# Fitting a minibinder to the ribonuclease P protein of Buchnera aphidicola

This site on the protein component of Buchnera aphidicola ribonuclease P mixes hydrophobic side chains with charged residues and exposed backbone. A binder must cover the oily surface while replacing the hydrogen bonds that polar groups would otherwise make with water. All structures and outcomes here come from comparing computed models, not from measurement.

Target sequence: MSQFSFHKKLRFISNTKFYFTCNKKNKIYTKNFVLLANFNFLNFPRLSISISKKNIKKSHDRNRIKRIIRESFRLFQNNLKYMDFFFDCKKNVHLYDNKIIFYFLRKLWFMKKN

Starting binder: MSLPARMLKRVNRRTAAFHRRFRGPPSPEREREERAIQRMWQRYSKAAQELGEFGIAAFIKPQ

The binder lays two helices against the target's helical surface, and its C-terminal loop runs between the target loops bearing Lys81 and Met111. Each trial modifies the parent, the best design so far.

## Trial 1: N12F and F59V

Binder Asn12, in helix 1, grazes target Arg106, while Phe59, in the loop, fills a target pocket lined by Ile28, Leu35, Ala37, Met83, Phe85 and Met111. The variant ranks far worse and is dropped. It cannot be placed reliably, but valine is plausibly too small for the pocket.

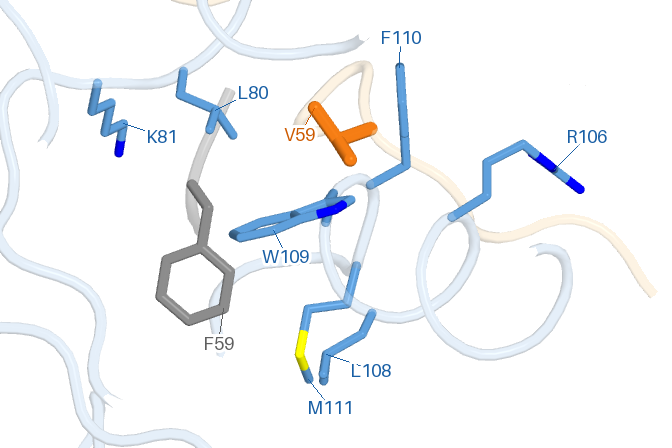
F59V overlaid on the parent's pose near target Trp109 and Met111, with the old side chain gray, the new orange and target residues blue. In every panel, a dashed line is a polar contact in that particular model; the description keeps to bonds found in a majority of the models.

## Trial 2: W41F and K61R

In helix 2, binder Trp41 rests against target Phe76, Arg106 and Phe110. Binder Lys61 hydrogen-bonds to the backbone of target Asn78 and Asn79. These substitutions are predicted to weaken binding greatly, so the parent stays. Both look conservative, and without a dependable pose neither can be singled out.

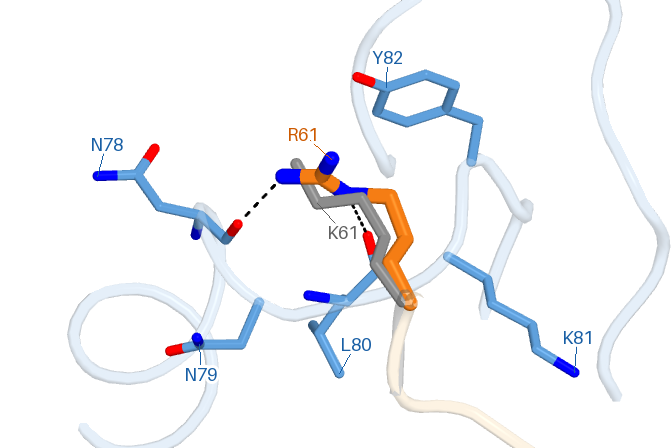
K61R beside target residues Asn78 through Tyr82.

## Trial 3: H19Q and A57S

Binder His19, in helix 1, touches target Glu71 and Phe102; loop residue Ala57 bonds through its backbone to target Lys81. The pair ranks better and becomes the parent. Gln19 gains a hydrogen bond to target Glu71, which may explain the improvement, though Ser57, which keeps the backbone bond, could contribute.

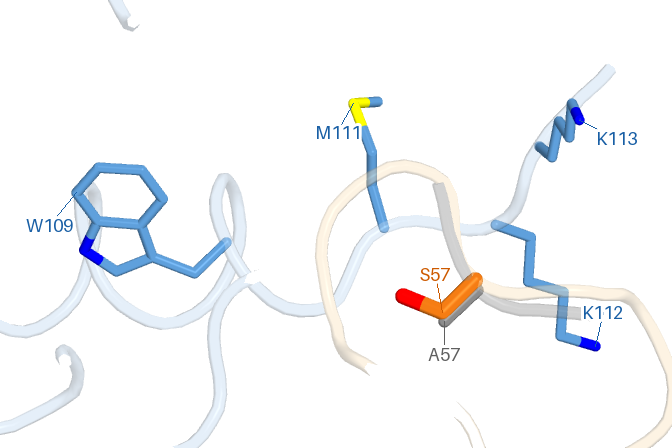
A57S near target Trp109, Met111, Lys112 and Lys113.

## Trial 4: Q38E and F54H

From helix 2, binder Gln38 hydrogen-bonds to target Asn78 and the Arg74 backbone; loop residue Phe54 brushes target Lys112. Predicted binding weakens sharply, and the parent stands. No trustworthy pose emerges, but charged glutamate cannot donate a hydrogen bond to a backbone carbonyl, a possible cause.

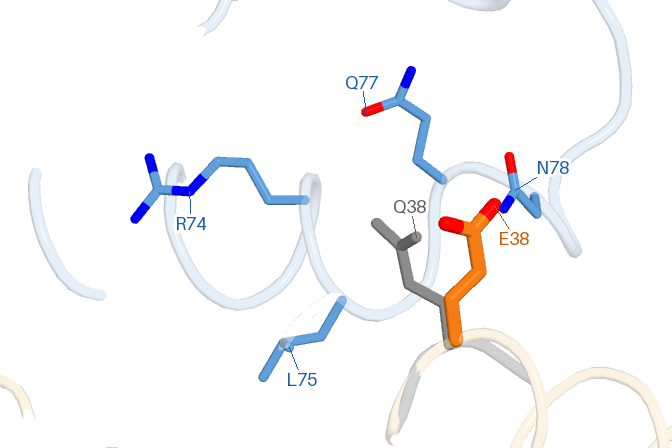
Q38E overlaid on the parent's pose near target Arg74 and Asn78.

## Trial 5: L8V and Q42N

Binder Leu8, in helix 1, just reaches target Arg106, and Gln42, in helix 2, bonds to the backbone of target Asn78. Ranking much worse, the variant is discarded. Its placement is uncertain; asparagine may fall short, or valine may destabilize the helix.

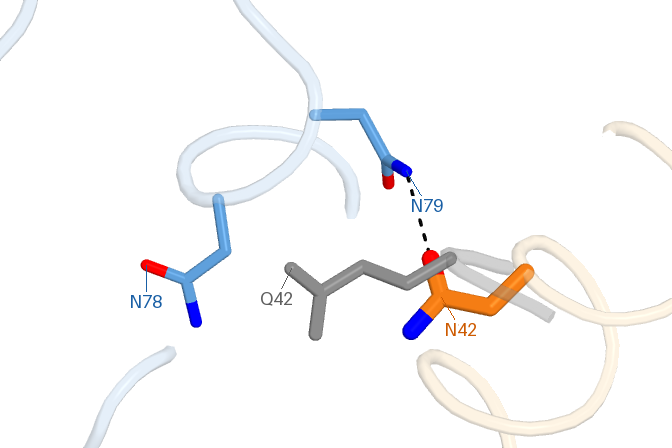
Q42N beside target Asn78 and Asn79.

## Trial 6: Q19E and E34Q

Binder Gln19 bonds to target Glu71, while Glu34, in helix 2, forms a salt bridge with target Arg74. The result ranks far worse and is set aside. Although no clear pose is available, the substitutions would probably bring like charges together and remove an ion pair.

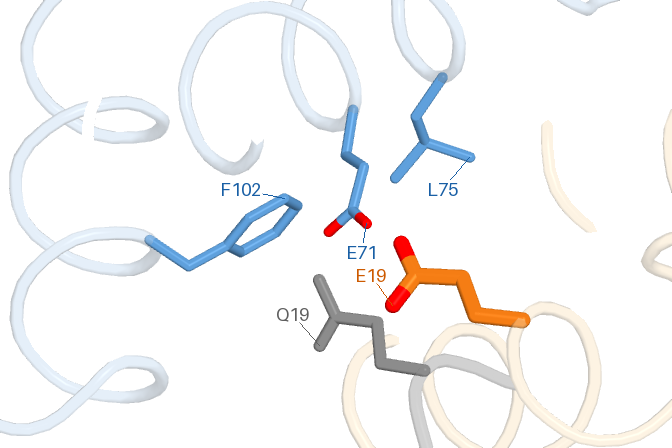
Q19E near target Glu71, Leu75 and Phe102.

## Trial 7: F59V and K61R

Binder Phe59 occupies the hydrophobic pocket, and Lys61 lies along target Asn79 through Tyr82. Changing both is predicted to weaken binding severely, leaving the parent in place. The pose is unresolved, and each substitution has now accompanied another large loss without being tested alone.

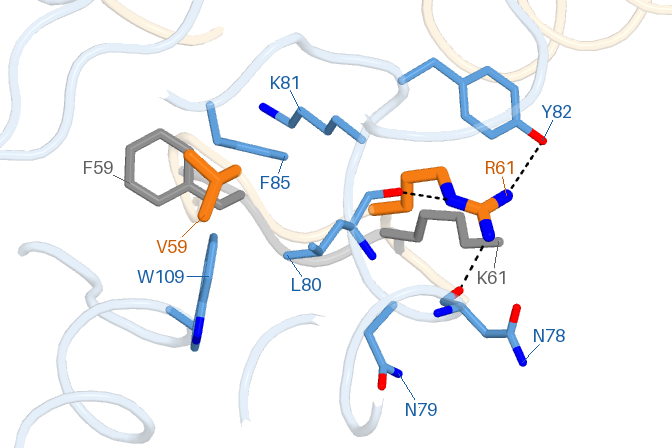
F59V and K61R with target Asn78 through Tyr82, Phe85 and Trp109.

## Trial 8: F59L and K61Q

The same pocket and loop contacts now fall to leucine and glutamine. This variant also ranks far worse and is dropped. No reliable arrangement is found; perhaps the pocket needs an aromatic ring, or the target loop suits lysine specifically.

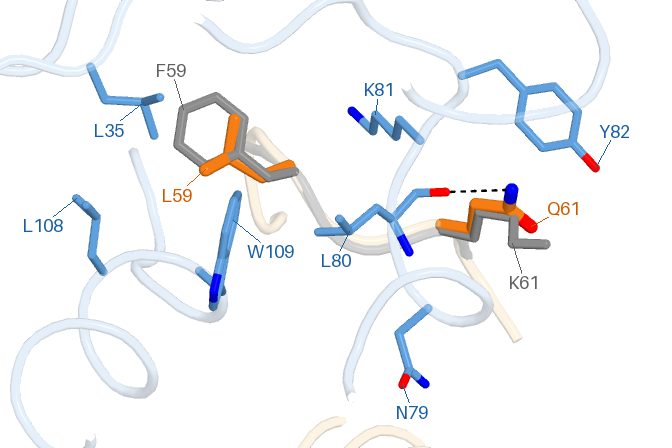
F59L and K61Q near target Leu35, Lys81 and Trp109.

## Trial 9: E34Q and S45T

Binder Glu34 pairs with target Arg74, and Ser45, further along helix 2, skims target Asn79 and Phe110. A steep weakening of binding is predicted, so neither substitution is kept. Losing the salt bridge is a plausible cause, with no firm pose to confirm it.

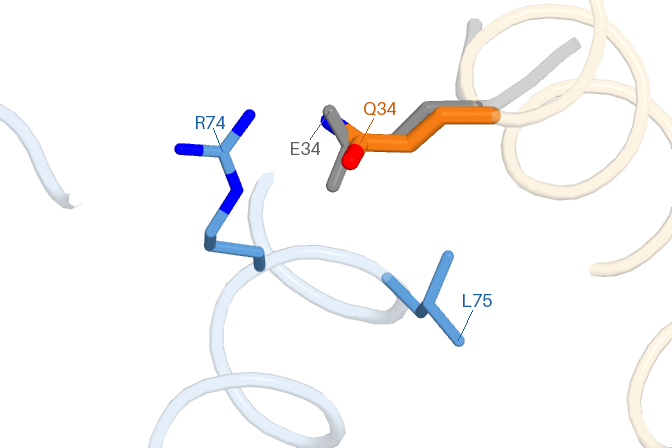
E34Q beside target Arg74 and Leu75.

## Trial 10: N12D and Q19H

Binder Asn12 lightly contacts target Arg106, while Gln19 hydrogen-bonds to target Glu71. The combination ranks much worse than the parent, which remains. The model cannot position it confidently, though restoring histidine may sacrifice that hydrogen bond.

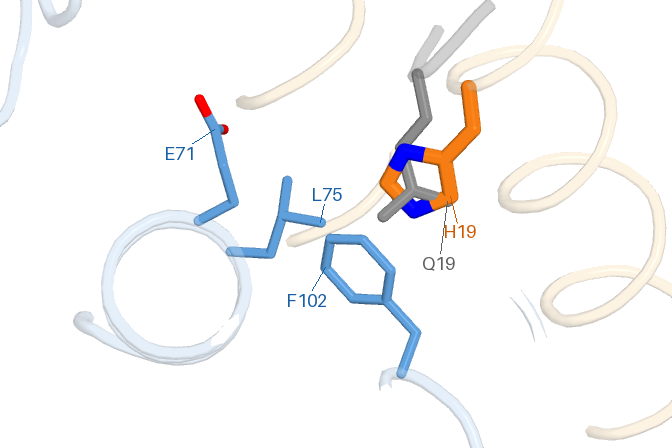
Q19H among target Glu71, Leu75 and Phe102.

## Trial 11: N12D and I56P

Binder Asn12, near target Arg106, now changes alongside Ile56, a loop residue that leans on target Lys113 and pairs with its backbone. This is predicted to strengthen binding, and both substitutions carry forward. Asp12 forms a salt bridge with target Arg106, while Pro56 keeps isoleucine's contacts and may stiffen the loop. Aspartate is therefore tolerated here, casting suspicion on Q19H in trial 10.

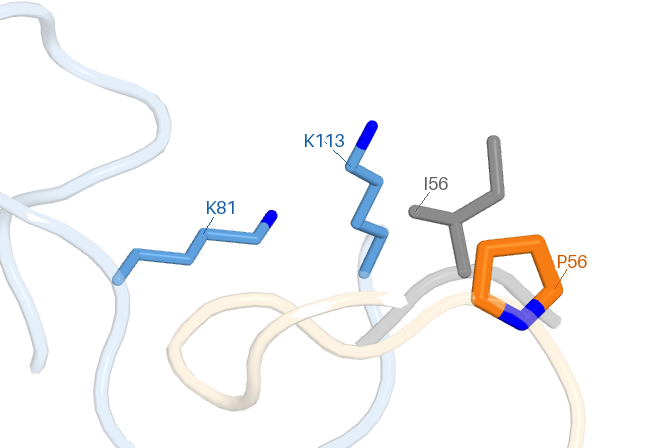
I56P near target Lys81 and Lys113.

## Trial 12: S45T and G55E

Binder Ser45 and loop residue Gly55 make only glancing contact with target Asn79 and Lys112, respectively. The variant ranks better and takes over as parent. Thr45 stays peripheral, whereas Glu55 settles against target Lys112, where opposite charges may help, although no salt bridge appears. Nearby, binder Ser57 gains a bond to the backbone of target Trp109. Threonine's acceptance makes E34Q the likelier problem in trial 9.

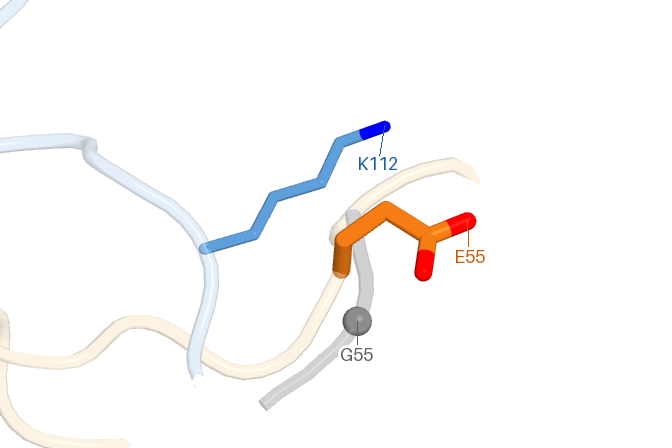
G55E beside target Lys112.

## Trial 13: E29A and W41F

Binder Glu29, in helix 2, has no consistent partner; Trp41 covers target Phe76, Arg106 and Phe110. The pair ranks far worse and is discarded. Ala29 remains unengaged, Phe41 misses target Phe76, and binder Phe18 and Gln19 lose contact with target Glu71. Together with trial 2, this suggests that the larger ring helps seat the helices.

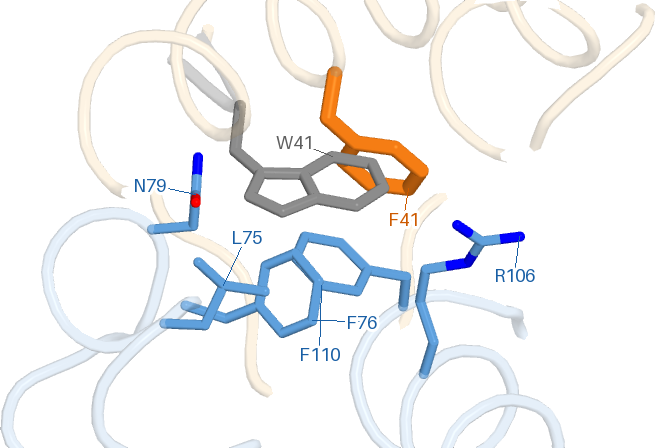
W41F among target Phe76, Arg106 and Phe110.

## Trial 14: P25G and S57P

Binder Pro25, between the helices, makes no lasting target contact, while Ser57 bonds to the backbone of target Trp109 and Met111. Binding is predicted to weaken, so the parent is retained. Pro57 touches target Phe110 but loses serine's hydrogen bonds, a likely cost. Gly25, still unengaged, may add unhelpful flexibility.

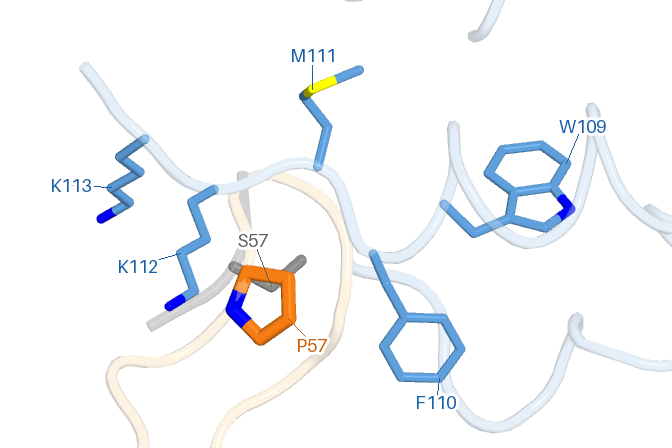
S57P beside target Trp109 through Lys113.

## Trial 15: S57E and A58R

Binder Ser57 and Ala58 both hydrogen-bond to target Lys81 and Met111. Replacing them ranks much worse, and neither change survives. Glu57 forms a salt bridge with target Lys112, and Arg58 reaches target Lys25 and Ile28. However, serine's bonds to the target backbone vanish and binder Phe59 leaves target Trp109, losses that may outweigh the additions.

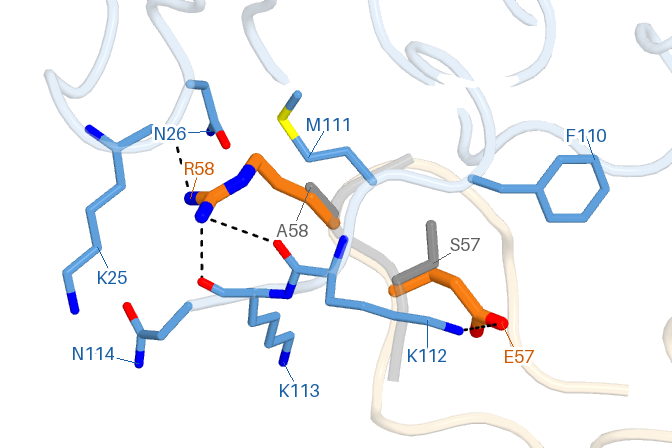
A58R and S57E near target Lys25, Phe110 and Lys112.

## Trial 16: Q19H and P56I

Binder Gln19 bonds to target Glu71, and Pro56 to the backbone of target Lys113. Reverting both is predicted to weaken binding greatly; the parent holds. His19 touches target Phe102 instead of bonding to Glu71, while Ile56 keeps the backbone bond. The missing hydrogen bond or a looser loop could be responsible.

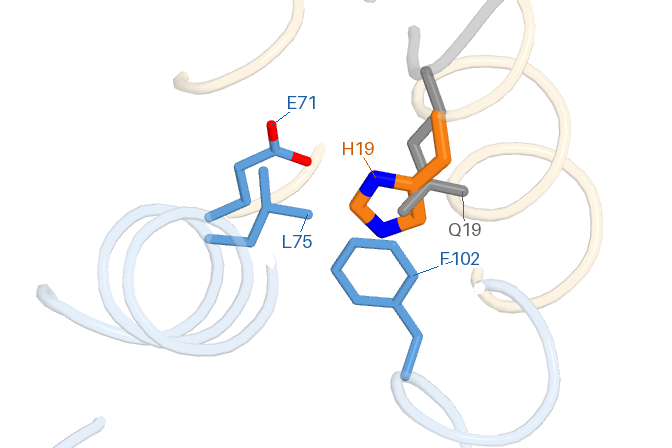
Q19H with target Glu71, Leu75 and Phe102.

## Trial 17: D12N and P56I

Binder Asp12 pairs with target Arg106, and Pro56 adjoins target Lys113. This reversal of trial 11 ranks far worse and is dropped. Asn12 loses the salt bridge, while Ile56 adds packing against target Lys113. The charge, proline's rigidity or both probably matter.

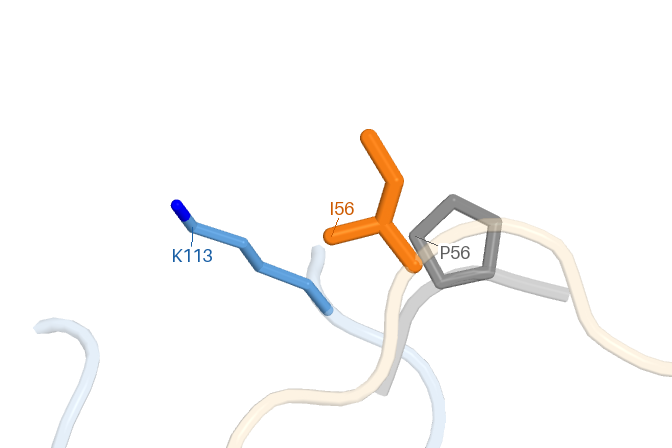
P56I beside target Lys113.

## What this target wants from a binder

The best design comes from trial 12. It carries N12D, H19Q, S45T, G55E, I56P and A57S, and ranks far better than the start, with a confidently modelled interface.

Final binder: MSLPARMLKRVDRRTAAFQRRFRGPPSPEREREERAIQRMWQRYTKAAQELGEFEPSAFIKPQ

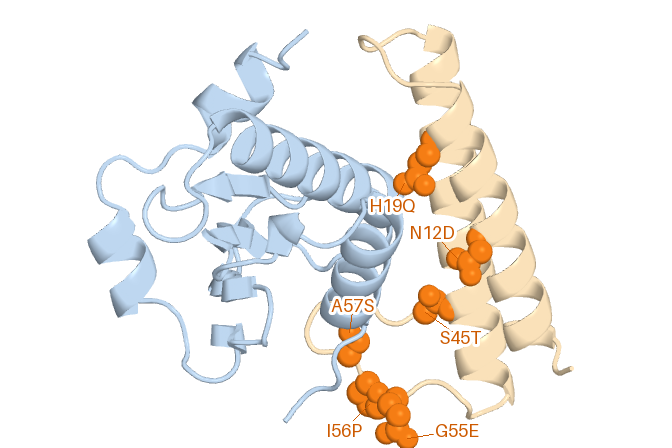
The final complex, with the target pale blue, the binder pale orange and side chains that differ from the start as orange spheres.

Because substitutions come in pairs, preferences at single positions are inferences. The predictions favor large aromatic anchors on the binder: Trp41 against target Phe76 and Phe110, and Phe59 in the hydrophobic pocket. Around them, they favor acidic residues at binder positions 12 and 34, facing target Arg106 and Arg74, and neutral hydrogen-bond donors at 19 and 38, facing target Glu71 and the Arg74 backbone.

In the binder's loop, they favor Glu55 beside target Lys112, a rigid Pro56, small residues at 57 and 58 with a hydroxyl at 57, and Lys61 left in place. They disfavor shrinking the anchors, neutralizing the salt bridges, making the glutamine donors acidic, or trading the loop's hydrogen bonds for bulkier side chains.